# A minibinder against a Clostridium phage tail assembly protein

The target was a phage tail assembly protein from Clostridium, possibly a single domain of it.

Target sequence: MFNLNTINKRYWDIKLRLIVTKIVDKKEIEEEVELNLEVEPPSKKMLTKITALSGTKDGKKATDGLYDAVEMLLNKNKVRTKITAESLSNLNLDQINAILTSYFEWLSKTKDSKN

Starting binder: MSLFEKAFKIIEENPELRDQKERLYERRKKLGLGGYFDEQIVGALMSELLGKNNPFFFLGVNEEEIKELLKEVLDKFEKSVEEMEKEAEEKKNQ

Co-folded model of the target and the binder:
């Protein structure tokens, strides 16, 4: 079956483990879940938002902005799995940096076979 | 202004970069490459910034530094295109 909505789409595949809060018997518990996401290419509007960190002098604002960028990019995924800021807050800065580095490295590549 | 917006303002304001980008766009199009070149340039620029001096916390990258990085980025895309053009030409001769 031909599906126009899936033609020429390129996904960034990422596997990550997040700690999510669930309610079981009216109690909050933390559970580690493994996610396999197919992240879509960003729109120009989204790129503007995730690259807005350039030039900030406030380290806390810069750090918060990086977590926000990861939240935005991971939520733009094929099956619309929701990724919450809370679940991402359990990742450390090195992990956030690794996600961003891998994402932008993927974005820099073409659709050609050399990728 | 976001890095995305700054990058393309700098490219448009600098004829060497603007002309290089336009030529690369046409060369990539002839190879059948898609229309995501602007996004790919931003991705490459961010990758360079994230790799330099722990730029996760870069707070003062000025326009001249961005311009120098953009030239490096476009040069890398040019080397990639040259390689693909050579492979395409070799296929025609077989």

All structures and effects described here came from comparing computer predictions, and none was measured.

## Helix 3 and its surroundings

The first mutant combined p.Arg28Leu and p.Gln40Tyr, and its computed outcome against the starting binder was strongly negative. In helix 3, Gln40 had rested against target Ser108 and Lys109 and hydrogen-bonded to the Lys109 backbone, while Arg28 in helix 2 had only grazed target Thr110. The mutant could not be placed reliably on the target, so its contacts offered no explanation.

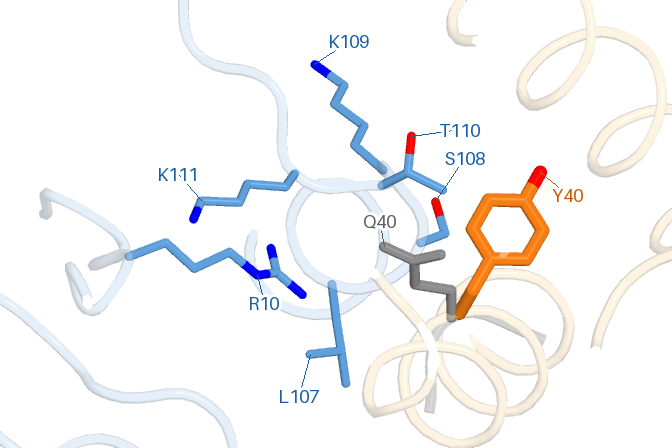
The site of p.Gln40Tyr near target Ser108, Lys109 and Thr110, with the old side chain gray, the new one orange and target residues blue. Each close-up shows one of several predicted models, with close polar atoms joined by dashes; a bond that most other predictions lack is treated as absent in the text.

The p.Ser2Asn and p.Gln40Leu mutant was predicted to bind far more weakly. Binder Ser2 had lain against target Thr48 and Ala52, but again no dependable arrangement emerged. Leucine has no side-chain hydrogen-bond donor, so losing glutamine's bond to the target backbone was one possible cause.

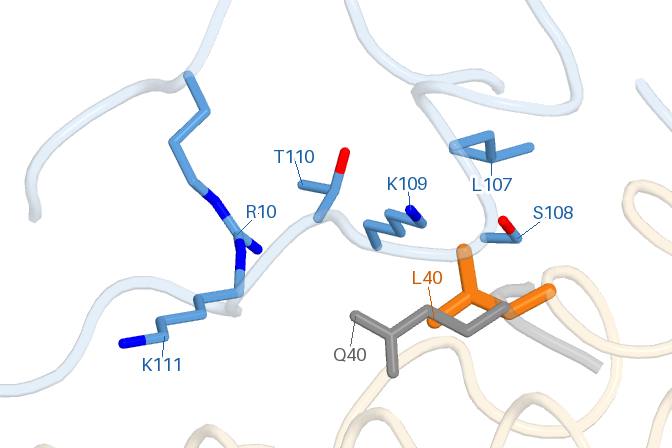
The site of p.Gln40Leu beside target Leu107 to Lys111.

Next came p.Gly51Lys, p.Asn54Gly and p.Glu83Ala, and the predicted result was an improvement. None of these positions had made lasting contact. Now Lys51, in helix 3, lay along target Thr101 and formed a salt bridge with target Glu105. Gly54 brushed target Asn97, and Ala83 in helix 4 remained uninvolved. Elsewhere, binder Ser47 met target Phe104 and Glu105, while binder Asp38 lost its salt bridge to target Lys44. Lysine's long, positively tipped side chain plausibly drove the gain, though it was not tested alone. This mutant became the parent, the design on which further substitutions were made.

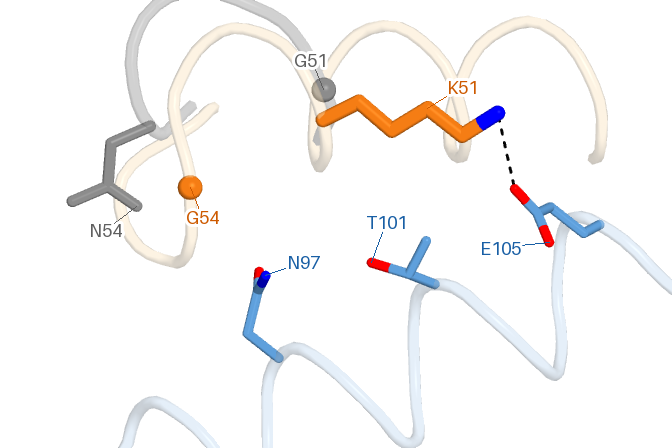
Substitutions p.Gly51Lys and p.Asn54Gly with target Asn97, Thr101 and Glu105.

With p.Ser2Asn, p.Gln40Glu and p.Ala44Phe, the modelled grip on the target was much worse. Glu40 lost the hydrogen bond to the target backbone and brought a negative charge close to target Asp112, probably a repulsive pairing. Phe44, like the alanine before it, only skimmed target Phe104 and Ser108. Asn2 shifted from target Thr48 toward Thr51, and binder Phe4 lost its hold on target Leu47 and Thr51.

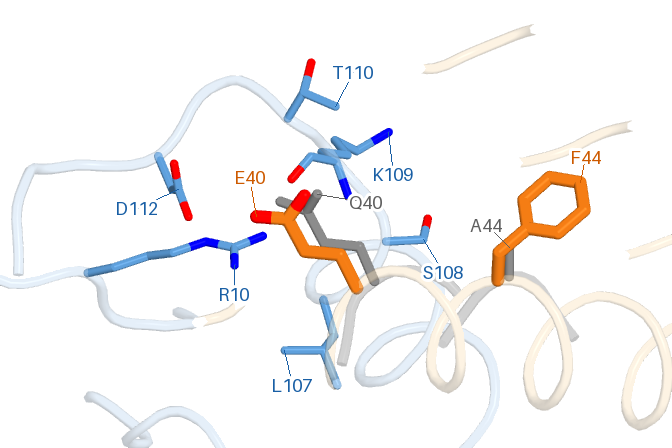
Substitutions p.Gln40Glu and p.Ala44Phe with target Ser108, Thr110 and Asp112.

Computed against the parent, p.Glu39Leu with p.Phe56Asn was strongly unfavorable. Position 39 exchanged target Leu47 for Leu107. In the loop after helix 3, Phe56 had leaned on target Leu93, whereas Asn56 found no stable partner, and neighboring Pro55 left target Asn97. A small polar amide was probably a poor replacement for an aromatic ring on that hydrophobic surface.

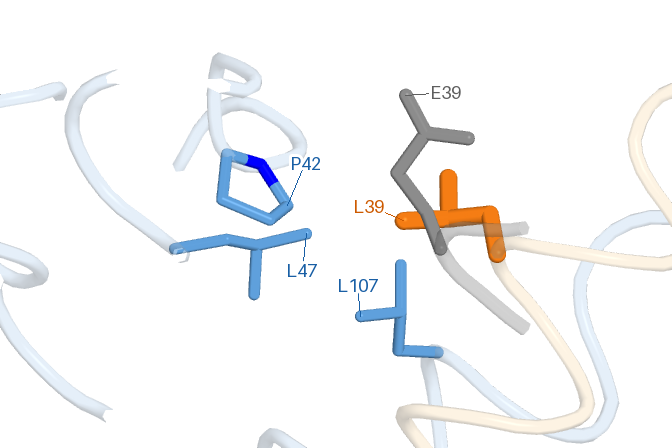
Substitution p.Glu39Leu with target Pro42, Leu47 and Leu107.

## Helix 1 and helix 3

Predicted binding improved in the p.Phe4Glu and p.Gln40Asn mutant. In helix 1, Phe4 had lain against target Lys44 and Leu47, with a backbone hydrogen bond to Thr51. Glu4 stayed against Leu47 and Thr51, while its carboxylate formed a salt bridge with Lys44 and a hydrogen bond with Thr48. The shorter Asn40 bonded to the backbone of target Leu107 and Thr110 in place of Lys109. Either polar fit could have outweighed the few packing contacts lost elsewhere, and both substitutions were carried forward.

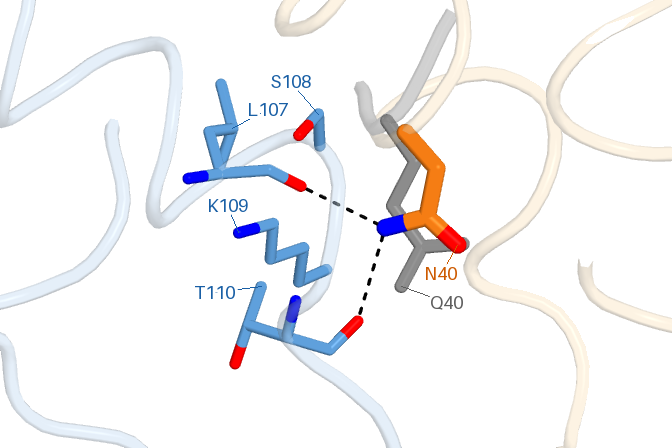
Substitution p.Gln40Asn with target Leu107 to Thr110.

The binder then received p.Glu4Phe and p.Ala44Gly, and predicted binding declined. Phe4 resumed its earlier contacts, giving up the salt bridge to target Lys44 and the bond to Thr48. This supported a role for the acid, although glycine, which touched the target as lightly as alanine had, may also have destabilized helix 3.

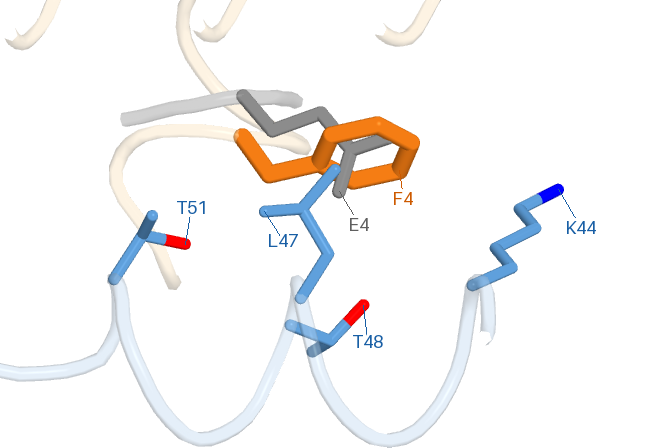
Substitution p.Glu4Phe with target Lys44, Leu47, Thr48 and Thr51.

With p.Ser47Ala and p.Leu59Ile, the binder was expected to hold the target about as well as before. Ala47 sat against target Phe104 and Glu105 just as serine had, suggesting that the hydroxyl was dispensable. In the loop after helix 3, Ile59 gave up leucine's contact with target Lys57 and only grazed Thr56. The parent was retained.

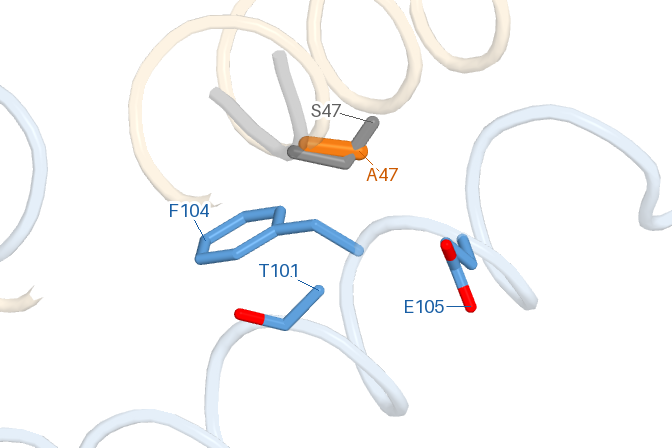
Substitution p.Ser47Ala with target Thr101, Phe104 and Glu105.

## Helix 3 and its flanking loops

For p.Leu33Tyr, p.Tyr36Gly and p.Pro55Leu, the computed effect was negative. Tyr33 kept target Lys111 and added Lys114, and Leu55 added target Leu66 to proline's partners, Leu93 and Asn97. However, Tyr36, in the loop before helix 3, had spanned target Arg10, Lys111 and Asp112, and glycine scarcely reached Asp112. Losing the ring may have cost more than the additions supplied.

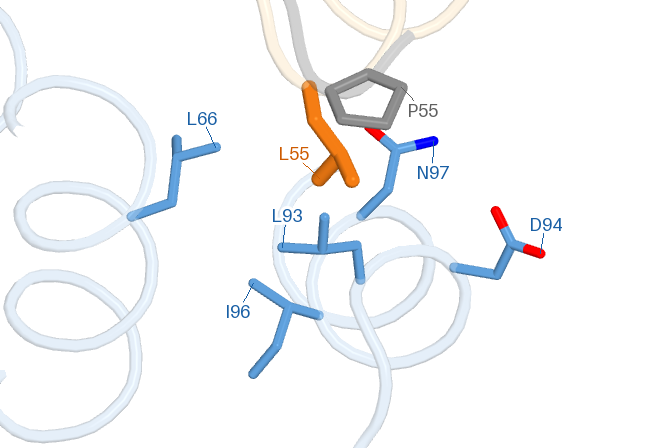
Substitution p.Pro55Leu with target Leu66, Leu93 and Asn97.

The p.Glu39Met and p.Met46Tyr mutant was severely impaired in predicted binding. In this parent, Glu39 formed a salt bridge with target Arg10; neutral methionine kept only the contact with target Leu107. Tyr46 preserved methionine's packing on target Thr51 and Phe104 and bonded to the Thr51 backbone, but binder Ser2 and Leu3 lost their contacts with Thr51. The rigid ring may have displaced the binder's N-terminus.

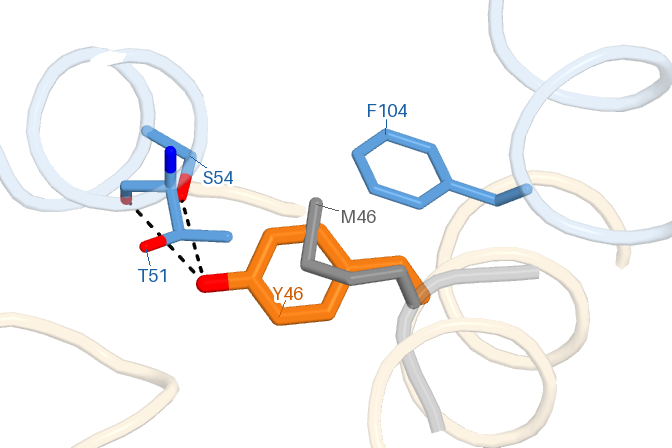
Substitution p.Met46Tyr with target Thr51, Ser54 and Phe104.

Introducing p.Tyr36Phe and p.Glu39Asn brought a decline in modelled binding. Phe36 stayed on target Arg10 and Asp112, gaining a backbone hydrogen bond to the latter, but lost Lys111. Asn39 touched target Leu107 without forming the Arg10 salt bridge. The missing charge was again a plausible cause, though its effect could not be separated from that of the missing tyrosine hydroxyl.

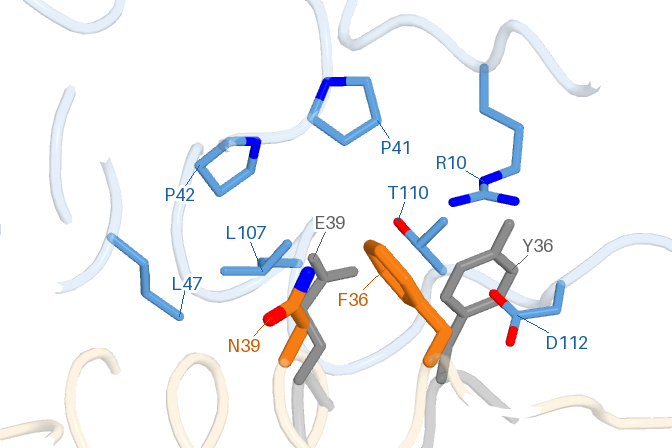
Substitutions p.Tyr36Phe and p.Glu39Asn with target Arg10, Leu107 and Asp112.

With p.Asn40Gln and p.Leu50Met, the predicted hold was far weaker. Gln40 bonded to the backbone of target Thr110 but no longer to Leu107, and binder Tyr36 lost target Lys111. Met50 kept leucine's partners, target Leu100 and Thr101, and added Asn97. Asparagine's shorter reach may have suited the backbone better, but these modest shifts did not fully explain so large a drop.

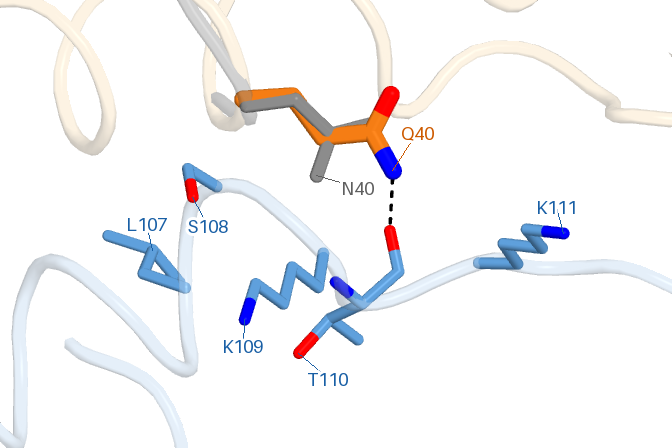
Substitution p.Asn40Gln with target Leu107 to Lys111.

Compared with the parent, p.Leu33His with p.Ser47Ala was computed to be favorable. His33 touched target Lys111 as leucine had, and Ala47 kept target Phe104 and Glu105. The only new contact joined Met84, in the binder's helix 4, to target Lys111, so the contacts explained little. Alanine's preference for helices may have helped, although p.Ser47Ala had brought no gain in its earlier pairing. This mutant became the parent.

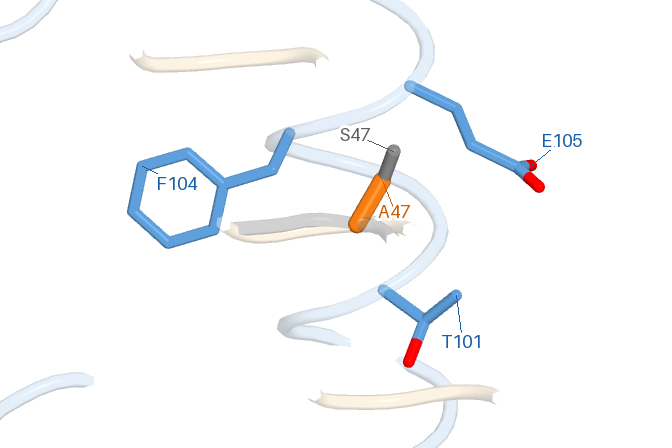
Substitution p.Ser47Ala with target Thr101, Phe104 and Glu105.

Binding was predicted to be impaired in the p.Glu39Arg and p.Ala44Lys mutant. Arg39 bonded to the backbone of target Pro42, but the charge reversal removed the salt bridge to target Arg10, which binder Tyr36 also left. The binder's new Lys44 touched target Ser108 and paired with target Glu105, though binder Glu48 now lay close to that same acid. The new salt bridge apparently did not offset these costs.

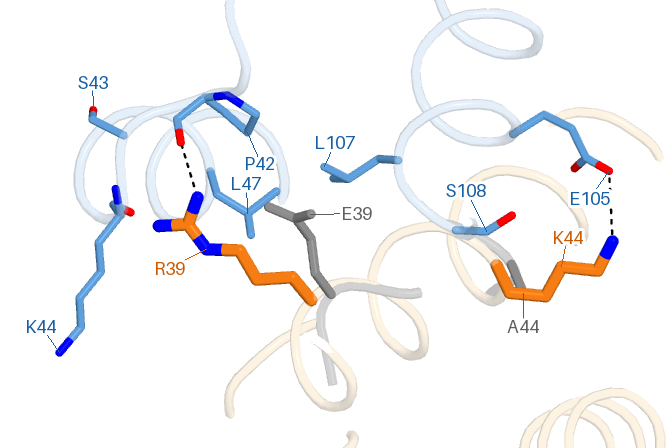
Substitutions p.Glu39Arg and p.Ala44Lys with target Pro42, Glu105 and Ser108.

Another mutant carried p.Arg28Pro, p.Tyr36Gln and p.Glu39Phe, and its predicted binding fell. Phe39 spread over target Pro42, Ser43, Lys44, Leu47 and Leu107, but could not pair with Arg10, and Gln36 kept none of tyrosine's contacts. Position 28 had no steady partner before or after, though proline could have distorted helix 2. Broader packing at one position did not rescue the combination.

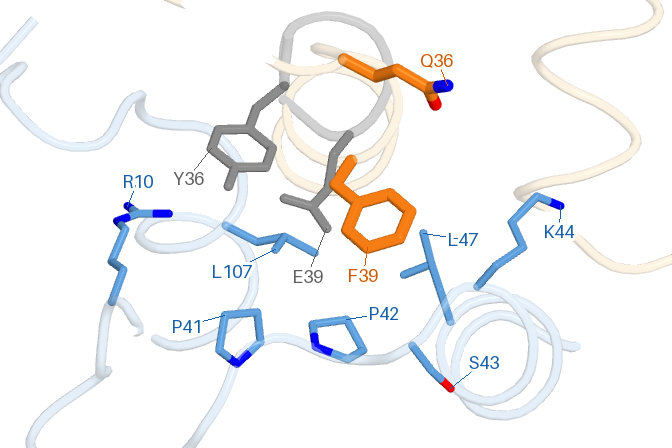
Substitutions p.Glu39Phe and p.Tyr36Gln with target Arg10, Pro42, Leu47 and Leu107.

With p.Asn40Lys and p.Phe56Leu, the binder was modelled to grip less well. Lys40 gained a salt bridge to target Asp112 and kept the bond to the Thr110 backbone, but lost the one to Leu107. Leu56 lost phenylalanine's contact with target Leu93, and the binder's N-terminus loosened from target Thr51. Since both asparagine and leucine lost contact at position 56, hydrophobicity alone seemed insufficient without the ring's reach.

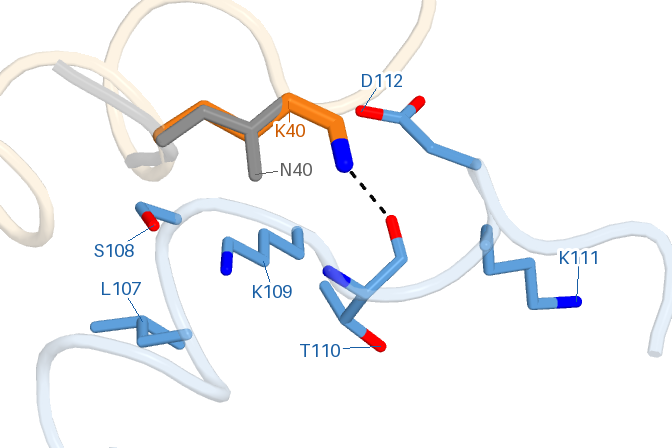
Substitution p.Asn40Lys with target Leu107, Thr110 and Asp112.

The computed effect of p.Phe57Gly with p.Leu59Ile was positive. Phe57 had only brushed target Leu66, and Gly57 made no lasting contact, but the surrounding loop settled differently. Ile59 lay against target Ser54, Thr56 and Ala62, in place of leucine's contact with Lys57. Binder Phe56 gained target Thr63 and Leu66, and binder Gly60 formed a backbone-to-backbone hydrogen bond with target Ser54. Because Ile59 had hardly engaged when Phe57 was present, glycine's small size and flexibility probably allowed this fit. Both substitutions passed into the parent.

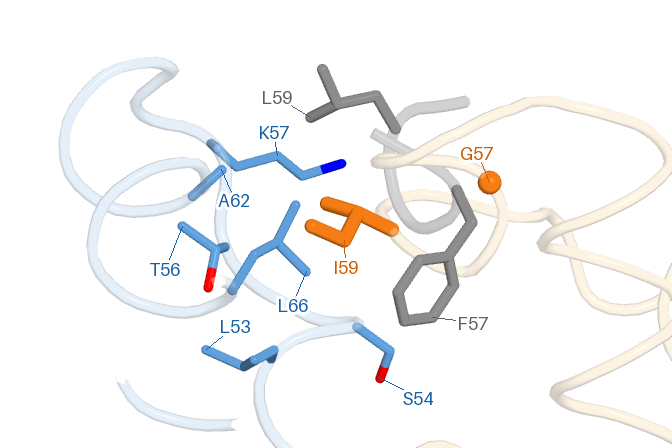
Substitutions p.Leu59Ile and p.Phe57Gly with target Ser54, Thr56, Ala62 and Leu66.

## Where helix 1 and helix 3 meet the target

The p.Leu3Asn and p.Val42Trp mutant was predicted to be greatly weakened. Val42 in helix 3 had touched target Leu47, and tryptophan extended to Thr51, Phe104 and Leu107. Meanwhile, Asn3 stayed with target Ser54 but lost leucine's packing and backbone bond at Thr51, and binder Glu4 lost target Leu47 and Thr48. Either the bulky indole or the loss of leucine could have unseated helix 1.

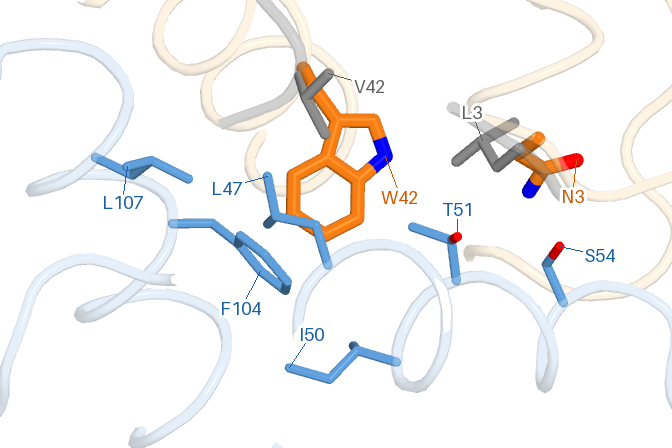
Substitutions p.Val42Trp and p.Leu3Asn with target Leu47, Thr51, Ser54 and Phe104.

The binder was also given p.Gly43Asp and p.Ala44Tyr, which produced a steep decline in predicted binding. Both helix 3 positions had only lightly touched the target. Asp43 now pressed on target Phe104, Leu107 and Ser108 and formed a salt bridge with Lys111, while Tyr44 met Ser108. Binder Glu4 again lost target Leu47 and Thr48. Larger residues here may have shifted the binder, and a carboxylate beside hydrophobic side chains was probably costly.

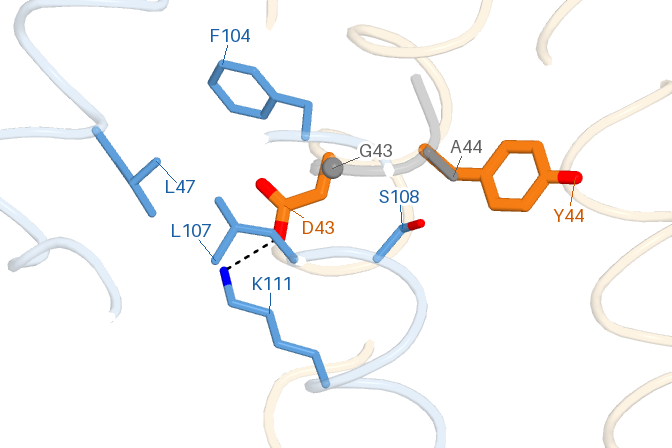
Substitutions p.Gly43Asp and p.Ala44Tyr with target Phe104, Leu107, Ser108 and Lys111.

## The interface as a whole

The best design carried p.Phe4Glu, p.Leu33His, p.Gln40Asn, p.Ser47Ala, p.Gly51Lys, p.Asn54Gly, p.Phe57Gly, p.Leu59Ile and p.Glu83Ala, and was predicted to bind far better than the starting binder.

Final binder: MSLEEKAFKIIEENPELRDQKERLYERRKKLGHGGYFDENIVGALMAELLKKNGPFGFIGVNEEEIKELLKEVLDKFEKSVEAMEKEAEEKKNQ

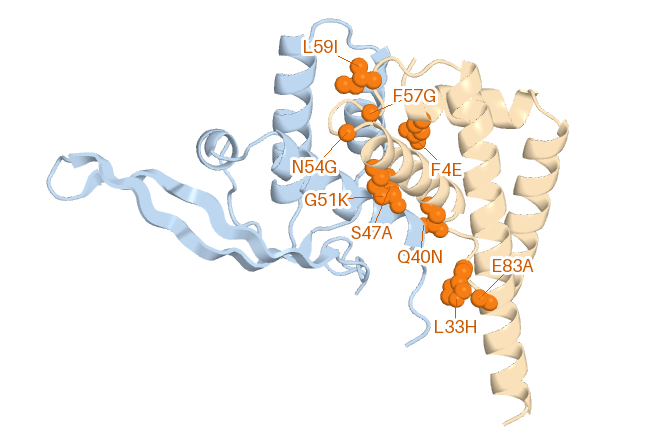
The final complex, with the target pale blue, the binder pale orange and side chains that differ from the start as orange spheres.

Because substitutions always came in groups, the preferences at individual positions remained inferences. The predictions favored a hydrophobic center, with binder Val42, Met46 and Leu50 covering target Leu47, Thr51, Phe104 and Leu100, and Leu3 also resting on Thr51. Around it they favored complementary charges: acids at binder positions 4 and 39 for target Lys44 and Arg10, and lysine at 51 for target Glu105.

Near the target's C-terminus, they favored a short amide at binder position 40 to bond to the backbone, and tyrosine at 36 against target Arg10, Lys111 and Asp112. In the loop after helix 3, they favored an aromatic ring at 56 for target Leu66 and Leu93, with glycine at 57 accompanying isoleucine at 59.

The predictions argued against removing the rings at binder positions 36 and 56, replacing the acid at 39, placing an acid at 40, or adding bulk at 42, 43, 44 and 46. New contacts, even salt bridges, often failed to help when established ones were lost, especially those holding the binder's N-terminus against target Leu47, Thr48 and Thr51.